Designing a Minibinder Against Hcp

The starting design is a helical minibinder of 63 residues that lays its first and third helices against the strands and loops of Hcp, a type VI secretion system component from Gammaproteobacteria. Every structure and binding outcome here is computed rather than measured.

Target sequence: MILVKFDKEIKGTSTVKGHEGWIEFNSYSLSIARHIQVQGADRDVGQAYMSELVLDKGADKTSPEFFIQSLVGKAFDKATIVVMHAAGAGKSSQKLLTIELVKPIVSSFSTCCAANCRPEEHISLNFVKINYKYNHFDGDIEKGSVEKSYDLIAKE

Starting binder sequence: DEEFYRRLRRRMAQMEAEMRRYFPEFLSGSGSRSSREYREYRRFLNQLRYFYRLYQQYLREQQ

Computed backbone of the complex, before any changes:
């Protein structure tokens, strides 16, 4: 389960305890690469280039807002993406991964639908800083977390 | 704040120089659009375009 909240609320339909009104997505993707430049005998490792974060969902009540945000929307202050998995013994869902984006903007919105199917939507977010946190669980018990961030302006 | 946007402006200038250094074939139009290098160029360009948009928004708000 993937839940997303923007600091200027786009009201979703989530009923997950602690994440009520968050927007449910089916998937996200993000990729990072470095460009390596070779010049003579020297080897130079270039800057990291990060993709936009891409989110996929079926159409829901938030779809018109993402449509208009992609055309004329300003940057938000923050967006939070949470990846949840089922807790053991029927307890609350557990946060496996939390991604926070600083100054995210809806950079694209694409939609497609086959006849007699629910429309599908792809939403891209650009940003200036990303925070990436992973929580490790053993059953219902959190065993630890690791958190790293990267500022694309400062390159650190 | 003004410090954030000053750093943003500096990074944009650095990225313009990096584009000429690392992606010259896509500036001249000779690069393959199906290559891995083109995908990296597109990511770089998308980031730079967002930085331009963010900085332009800041300038308008200085009115």

From the binder's first helix, F4, L8 and R11 gather around target I153, while E18 forms a salt bridge with target K155. From the third helix, F44 rests on target Y49, Q47 and Y50 meet target N126 and F127, and F51 covers target V128, L152 and I153. Each design is compared with the baseline, the best sequence so far, beginning with this one.

1. Does Q47→R, in the binder's third helix, give the target a stronger partner than the baseline? Prediction: yes, a stronger partner. Glutamine hydrogen-bonds to target N126 and the backbone of F127, and lies against L152. Arginine keeps all of this and adds hydrogen bonds to the backbone of target M50 and S51. Its longer reach and multiple donor groups probably suit these backbone oxygens. R47 joins the baseline.

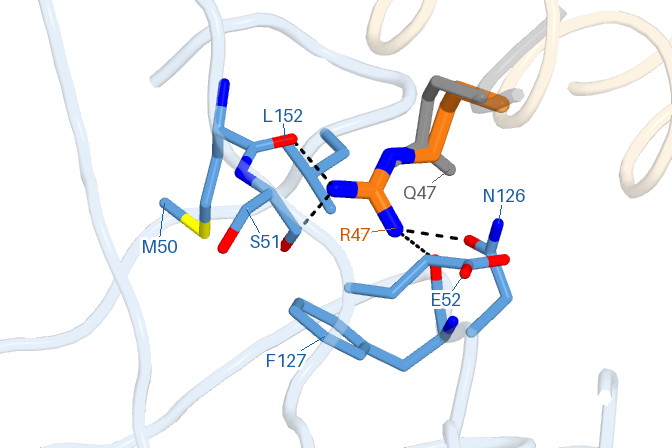
Binder Q47→R, with the old side chain gray, the new one orange, and target residues including M50, S51, N126 and F127 blue. In every panel, a dashed line is a polar contact in that particular model; the discussion ignores those that don't recur across predictions.

2. Does L27→V, in the second helix, help or hurt? Prediction: neither. Both side chains lack a lasting contact with the target, which may explain the indifference. Elsewhere, binder E40 loses its packing against target H35 at no evident cost. The baseline keeps L27.

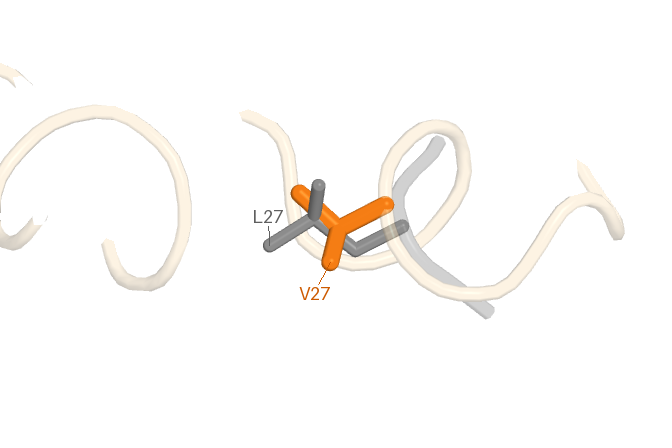
Binder L27→V, with no target residue near enough to draw.

3. What does F4→L, in the first helix, do to binding? Prediction: it impairs binding. Phenylalanine spans target K103, V128 and I153, whereas leucine only grazes I153. Binder Y50 gains contact with target A75, but binder R11 loses a hydrogen bond to the backbone of target L152. Leucine seems too small to cover this patch, and F4 stays.

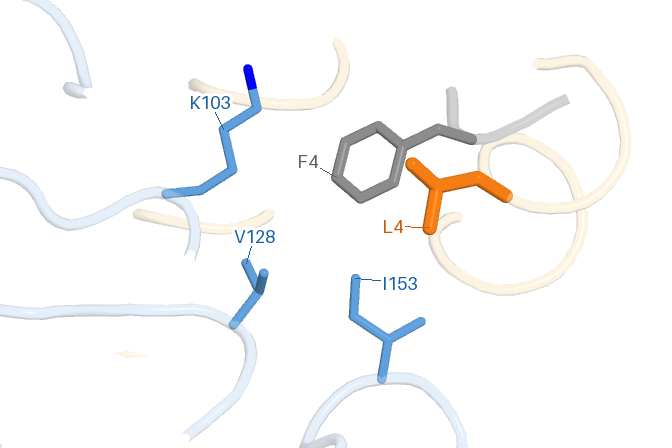
Binder F4→L beside target K103, V128 and I153.

4. Is R43→F, in the third helix, an improvement on the baseline? Prediction: yes, an improvement. Arginine hydrogen-bonds to target S31 and touches S51. Phenylalanine gives up that bond and lies across target S31, Y49, M50 and S51, while binder R11 loses its bond to the backbone of target L152. The gain could come from adding the ring or from removing a long, charged side chain, and this comparison cannot separate the two. F43 is carried forward.

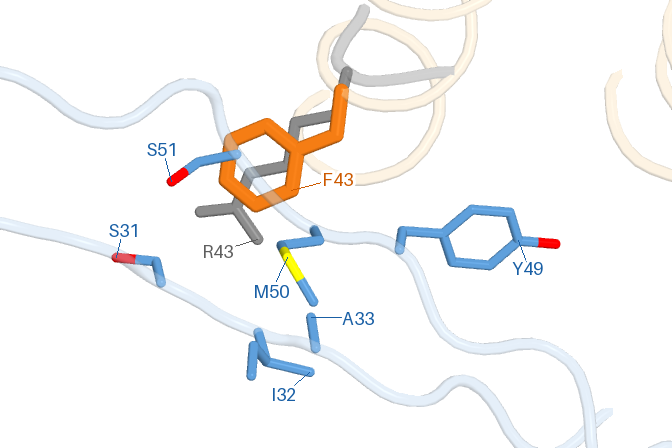
Binder R43→F among target S31, Y49, M50 and S51.

5. Would L54→N, farther along the third helix, make a stronger partner for Hcp? Prediction: no, a far weaker one. Leucine leans on target K103, whose side chain has a nonpolar stem. With asparagine, the binder cannot be placed reliably on the target, so there are no new contacts to read. A short polar residue may cost both packing and helix stability. L54 remains.

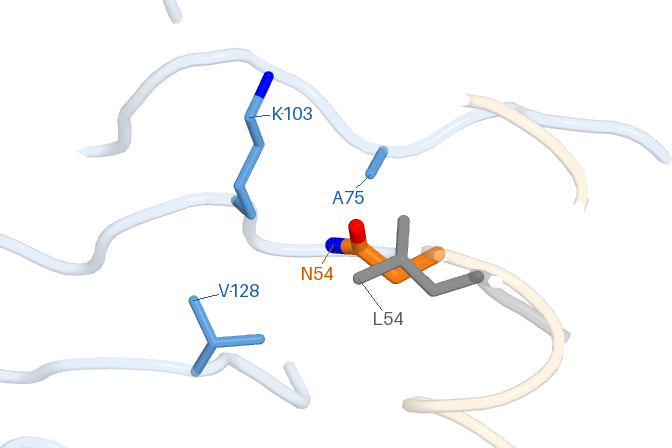
Binder L54→N near target A75, K103 and V128.

6. Does R47→M help or hurt? Prediction: it hurts badly. Arginine hydrogen-bonds to target N126 and the backbone of M50 and S51, and also presses against F127 and L152. Methionine retains only the L152 contact. It is long and flexible but cannot donate side-chain hydrogen bonds, which suggests that this site depends on arginine's polar tip. The baseline keeps R47.

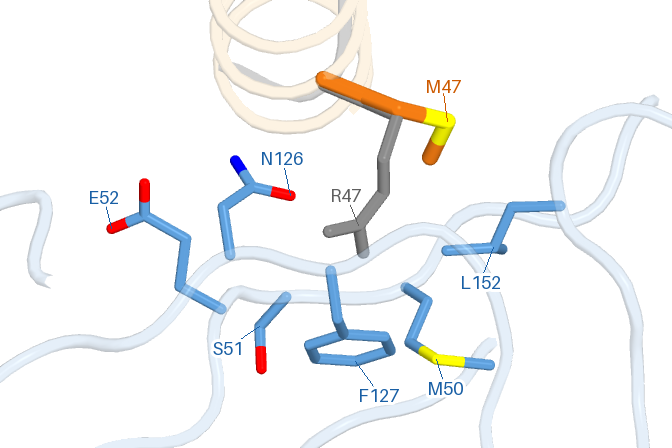
Binder R47→M with target M50, S51, N126, F127 and L152.

7. How does L54→V affect binding? Prediction: it greatly impairs binding. Leucine reaches target K103, but valine holds no consistent contact. Elsewhere, binder Y50 picks up target V128 and binder Y22 leaves target D44. Valine is nonpolar too, so the likely trouble is its shorter, beta-branched shape, which is also less comfortable in a helix. The mutation is dropped.

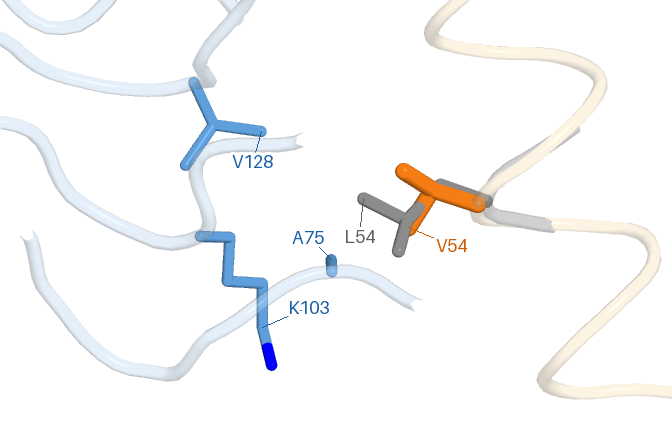
Binder L54→V near target A75, K103 and V128.

8. Does F44→W, in the third helix, improve on the baseline? Prediction: no, a step backward. Phenylalanine sits against target Y49, and tryptophan keeps that contact while also reaching target Q47. The contacts do not explain the setback, though the larger ring may be awkward to accommodate. F44 stays.

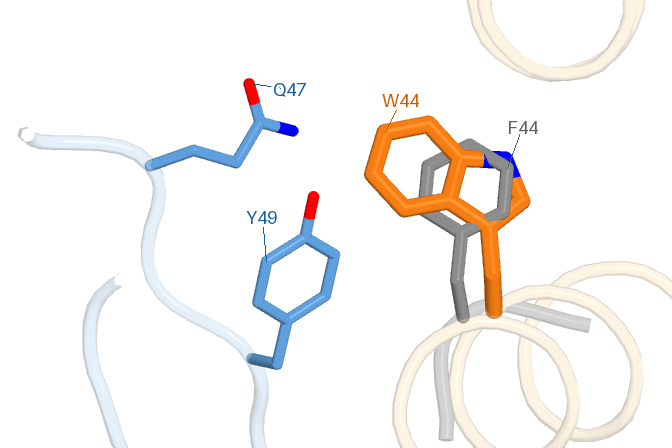
Binder F44→W beside target Q47 and Y49.

9. Does the target gain a stronger partner from F43→N? Prediction: no, an equivalent one. Of the ring's contacts with target S31, Y49, M50 and S51, asparagine keeps only S51, while binder Y22 gains target Q47. Since so much packing can go without penalty, the earlier gain here may owe something to removing arginine. The baseline retains F43.

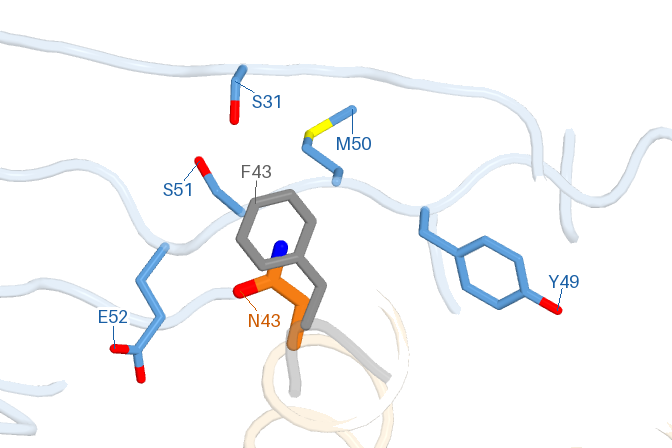
Binder F43→N among target S31, Y49, M50 and S51.

10. Is R53→P, in the third helix, a help or a hindrance? Prediction: a severe hindrance. Arginine lies against target I105, and with proline no dependable arrangement of the complex emerges. Proline lacks the backbone hydrogen that a helix needs, so it probably distorts the segment carrying much of the interface. R53 is kept.

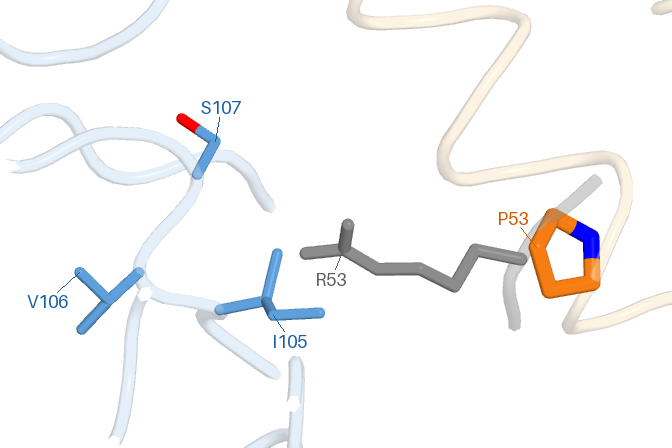
Binder R53→P near target I105, V106 and S107.

11. What happens to binding with R11→M, in the first helix? Prediction: binding is greatly impaired. Both residues touch target I153 and K155, and methionine even removes a positive charge close to that lysine, so the local contacts offer no explanation. Farther away, binder F4 loses target V128 and binder F43 loses target M50, although binder E18 gains target Q47. The binder may be settling differently as a whole. R11 stays.

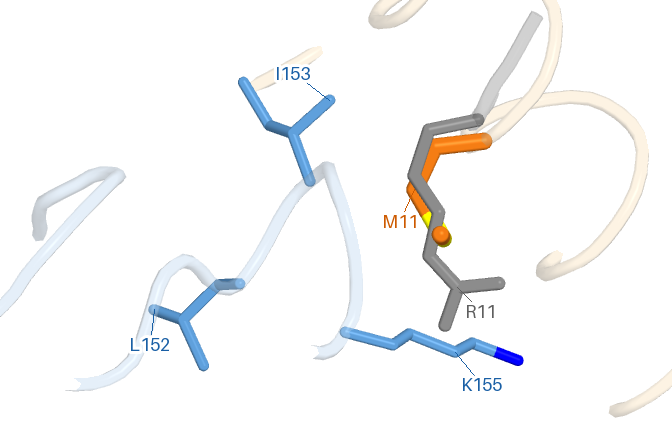
Binder R11→M beside target L152, I153 and K155.

12. Is the L54→F design an advance on the baseline? Prediction: no, a large step backward. Where leucine touches only target K103, phenylalanine reaches A75, K103 and V128. Meanwhile, binder F4 loses its hold on that same K103 and V128. The new ring appears to crowd out a useful neighbour, so the baseline keeps L54.

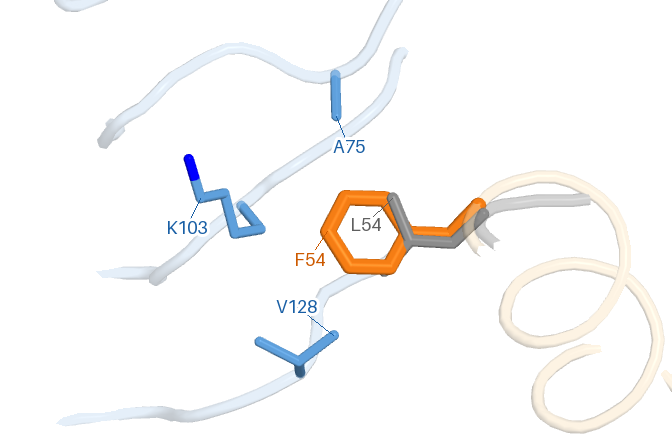
Binder L54→F near target A75, K103 and V128.

13. Does E40→M, early in the third helix, offer Hcp a stronger partner? Prediction: yes, a stronger one. Glutamate hydrogen-bonds to target H35 and rests against H35 and Y49. Methionine trades the bond for broader contact with target A33, R34, H35 and Y49. Binder R36 also gains a hydrogen bond to the backbone of target R34, while binder L54 slips off target K103. A flexible nonpolar chain plausibly fits between these side chains better than a charge that prefers water. M40 joins R47 and F43 in the baseline.

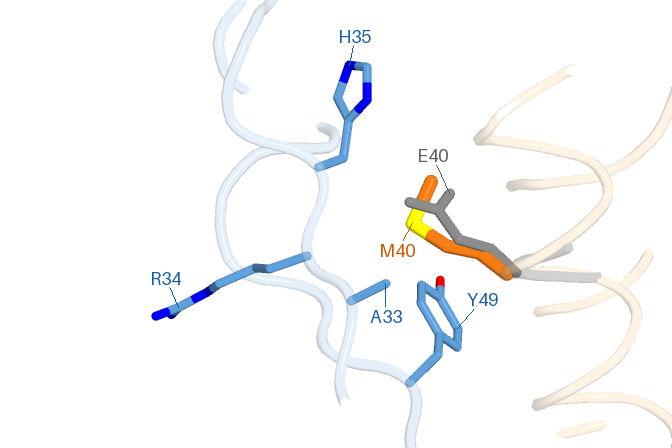
Binder E40→M with target A33, R34, H35 and Y49.

14. Does N46→S, midway along the third helix, help or hurt? Prediction: neither. Both residues touch target E52 and make a backbone hydrogen bond to target N126, a bond that apparently does not need the asparagine side chain. A new salt bridge between binder R7 and target D151 brings no clear benefit. N46 remains.

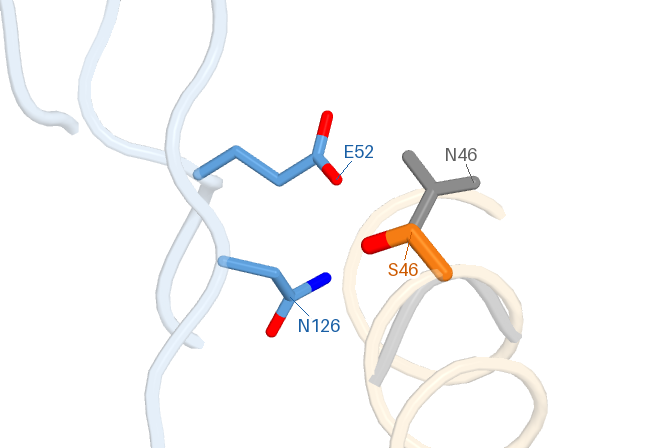
Binder N46→S beside target E52 and N126.

15. What does F44→L do to binding? Prediction: it leaves binding essentially unchanged. Leucine meets target Y49 as phenylalanine does, and binder R47 adds packing against target N126. A moderately sized hydrophobic side chain seems sufficient here, with or without a ring. The baseline keeps F44.

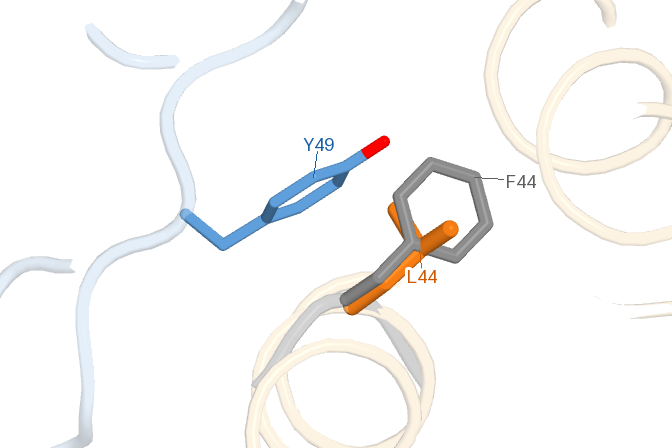
Binder F44→L beside target Y49.

16. Would F43→H be an improvement on the baseline? Prediction: no, a step backward. Histidine holds on to target M50 and S51 but loses S31 and Y49, while binder R47 gains packing on target N126. Lost contact alone cannot be the reason, because asparagine gives up more without penalty, albeit on an earlier baseline. The polar ring may simply fit poorly. F43 stays.

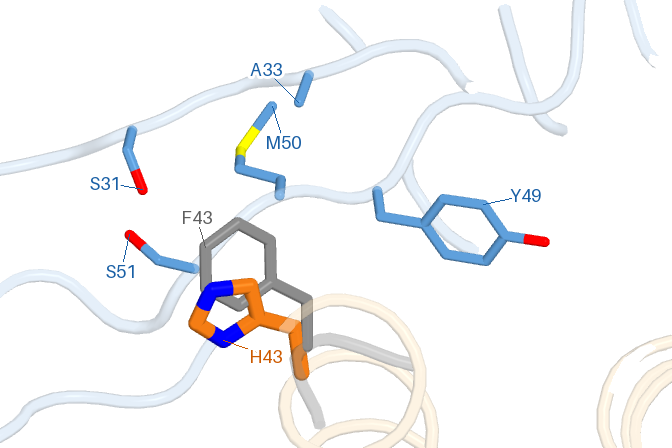
Binder F43→H among target S31, Y49, M50 and S51.

17. Does R39→Q, in the third helix, produce a stronger partner for the target? Prediction: no, a comparable one. Arginine only brushes target S31 and A33, and glutamine brushes A33 alone, so there is probably little at stake. Binder L54 regains contact with target K103 without tipping the balance. R39 is retained.

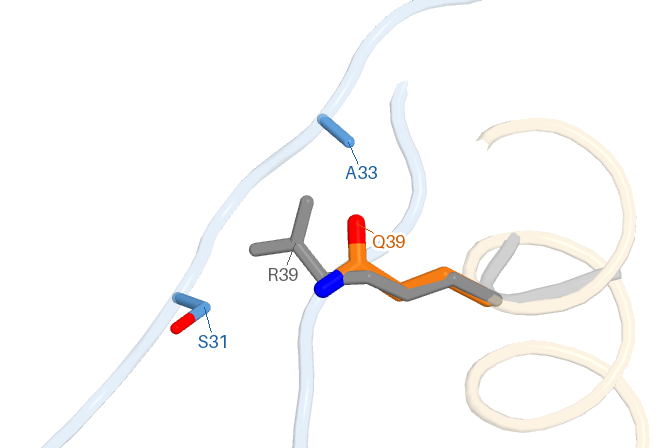
Binder R39→Q near target S31 and A33.

18. Is Q14→E, in the first helix, helpful or harmful? Prediction: neither. Glutamine has no persistent contact with the target, nor does glutamate, so the added negative charge presumably sits too far from Hcp to matter. The baseline keeps Q14.

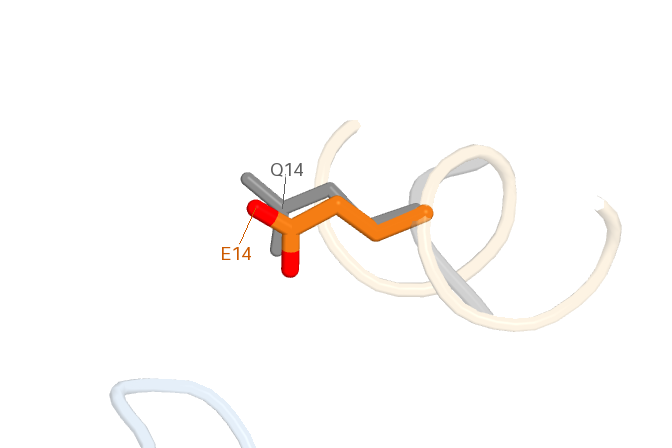
Binder Q14→E, with no target residue near enough to draw.

19. What effect does R53→I have on binding? Prediction: binding stays about the same. Arginine in this baseline hydrogen-bonds to the backbone of target G73 and rests on I105, whereas isoleucine merely skims I105. Binder R7 gains a salt bridge to target D151 as binder E18 loses one to target K155. Arginine's contacts look dispensable, which supports the idea that proline does its damage through the backbone. R53 stays.

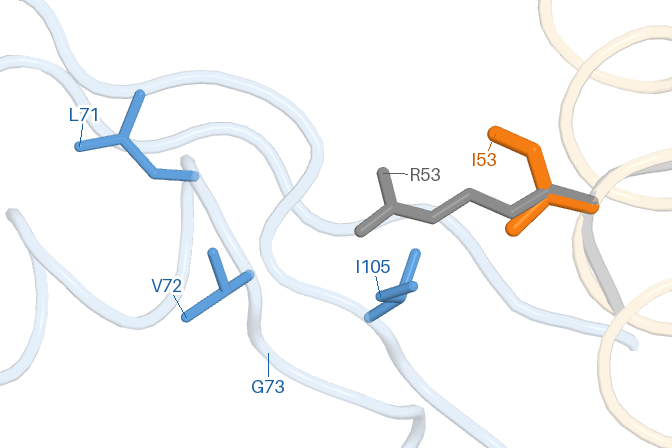
Binder R53→I near target L71, V72, G73 and I105.

The best design overall is E40→M + R43→F + Q47→R. It is predicted to bind far better than the starting design, and its interface is modelled with confidence.

Final binder sequence: DEEFYRRLRRRMAQMEAEMRRYFPEFLSGSGSRSSREYRMYRFFLNRLRYFYRLYQQYLREQQ

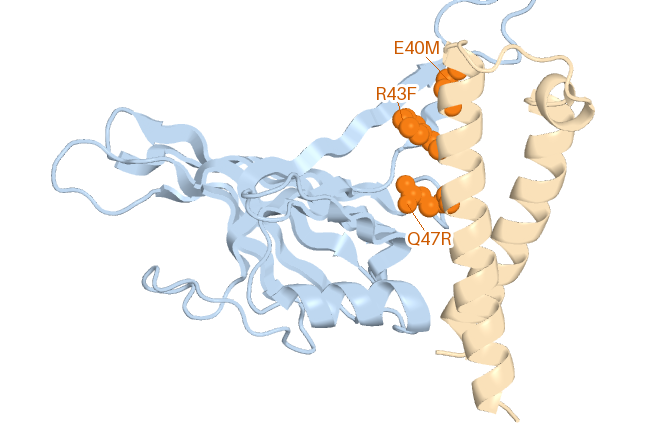
The whole final complex, with the target pale blue, the binder pale orange, and the side chains of E40→M + R43→F + Q47→R as orange spheres.

What, then, does Hcp want from a binder? The predictions favor an unbroken third helix with arginine at position 47, donating hydrogen bonds to target N126 and the backbone of M50 and S51. They favor methionine at binder position 40, spread over target A33, R34, H35 and Y49. At binder position 43, phenylalanine does better than arginine or histidine, although asparagine does about as well, and position 44 accepts phenylalanine or leucine against target Y49. Binder Y50 and F51 cover the target surface around N126, F127 and V128, but their importance is untested.

Around target K103, V128, I153 and K155, the predictions favor a large ring at binder position 4, leucine at 54, and arginine at 11 despite the nearby like charge. Binder positions 14, 27, 39 and 46 each tolerate the one mutation tried, and 53 tolerates isoleucine. The changes predicted to weaken binding are best avoided: shrinking F4, putting methionine in place of R11 or R47, placing histidine at 43 or proline at 53, and exchanging L54 for something shorter, more polar or bulkier. Extra contact is no guarantee either, since tryptophan at 44 and phenylalanine at 54 both touch more of the target and are both expected to bind less well.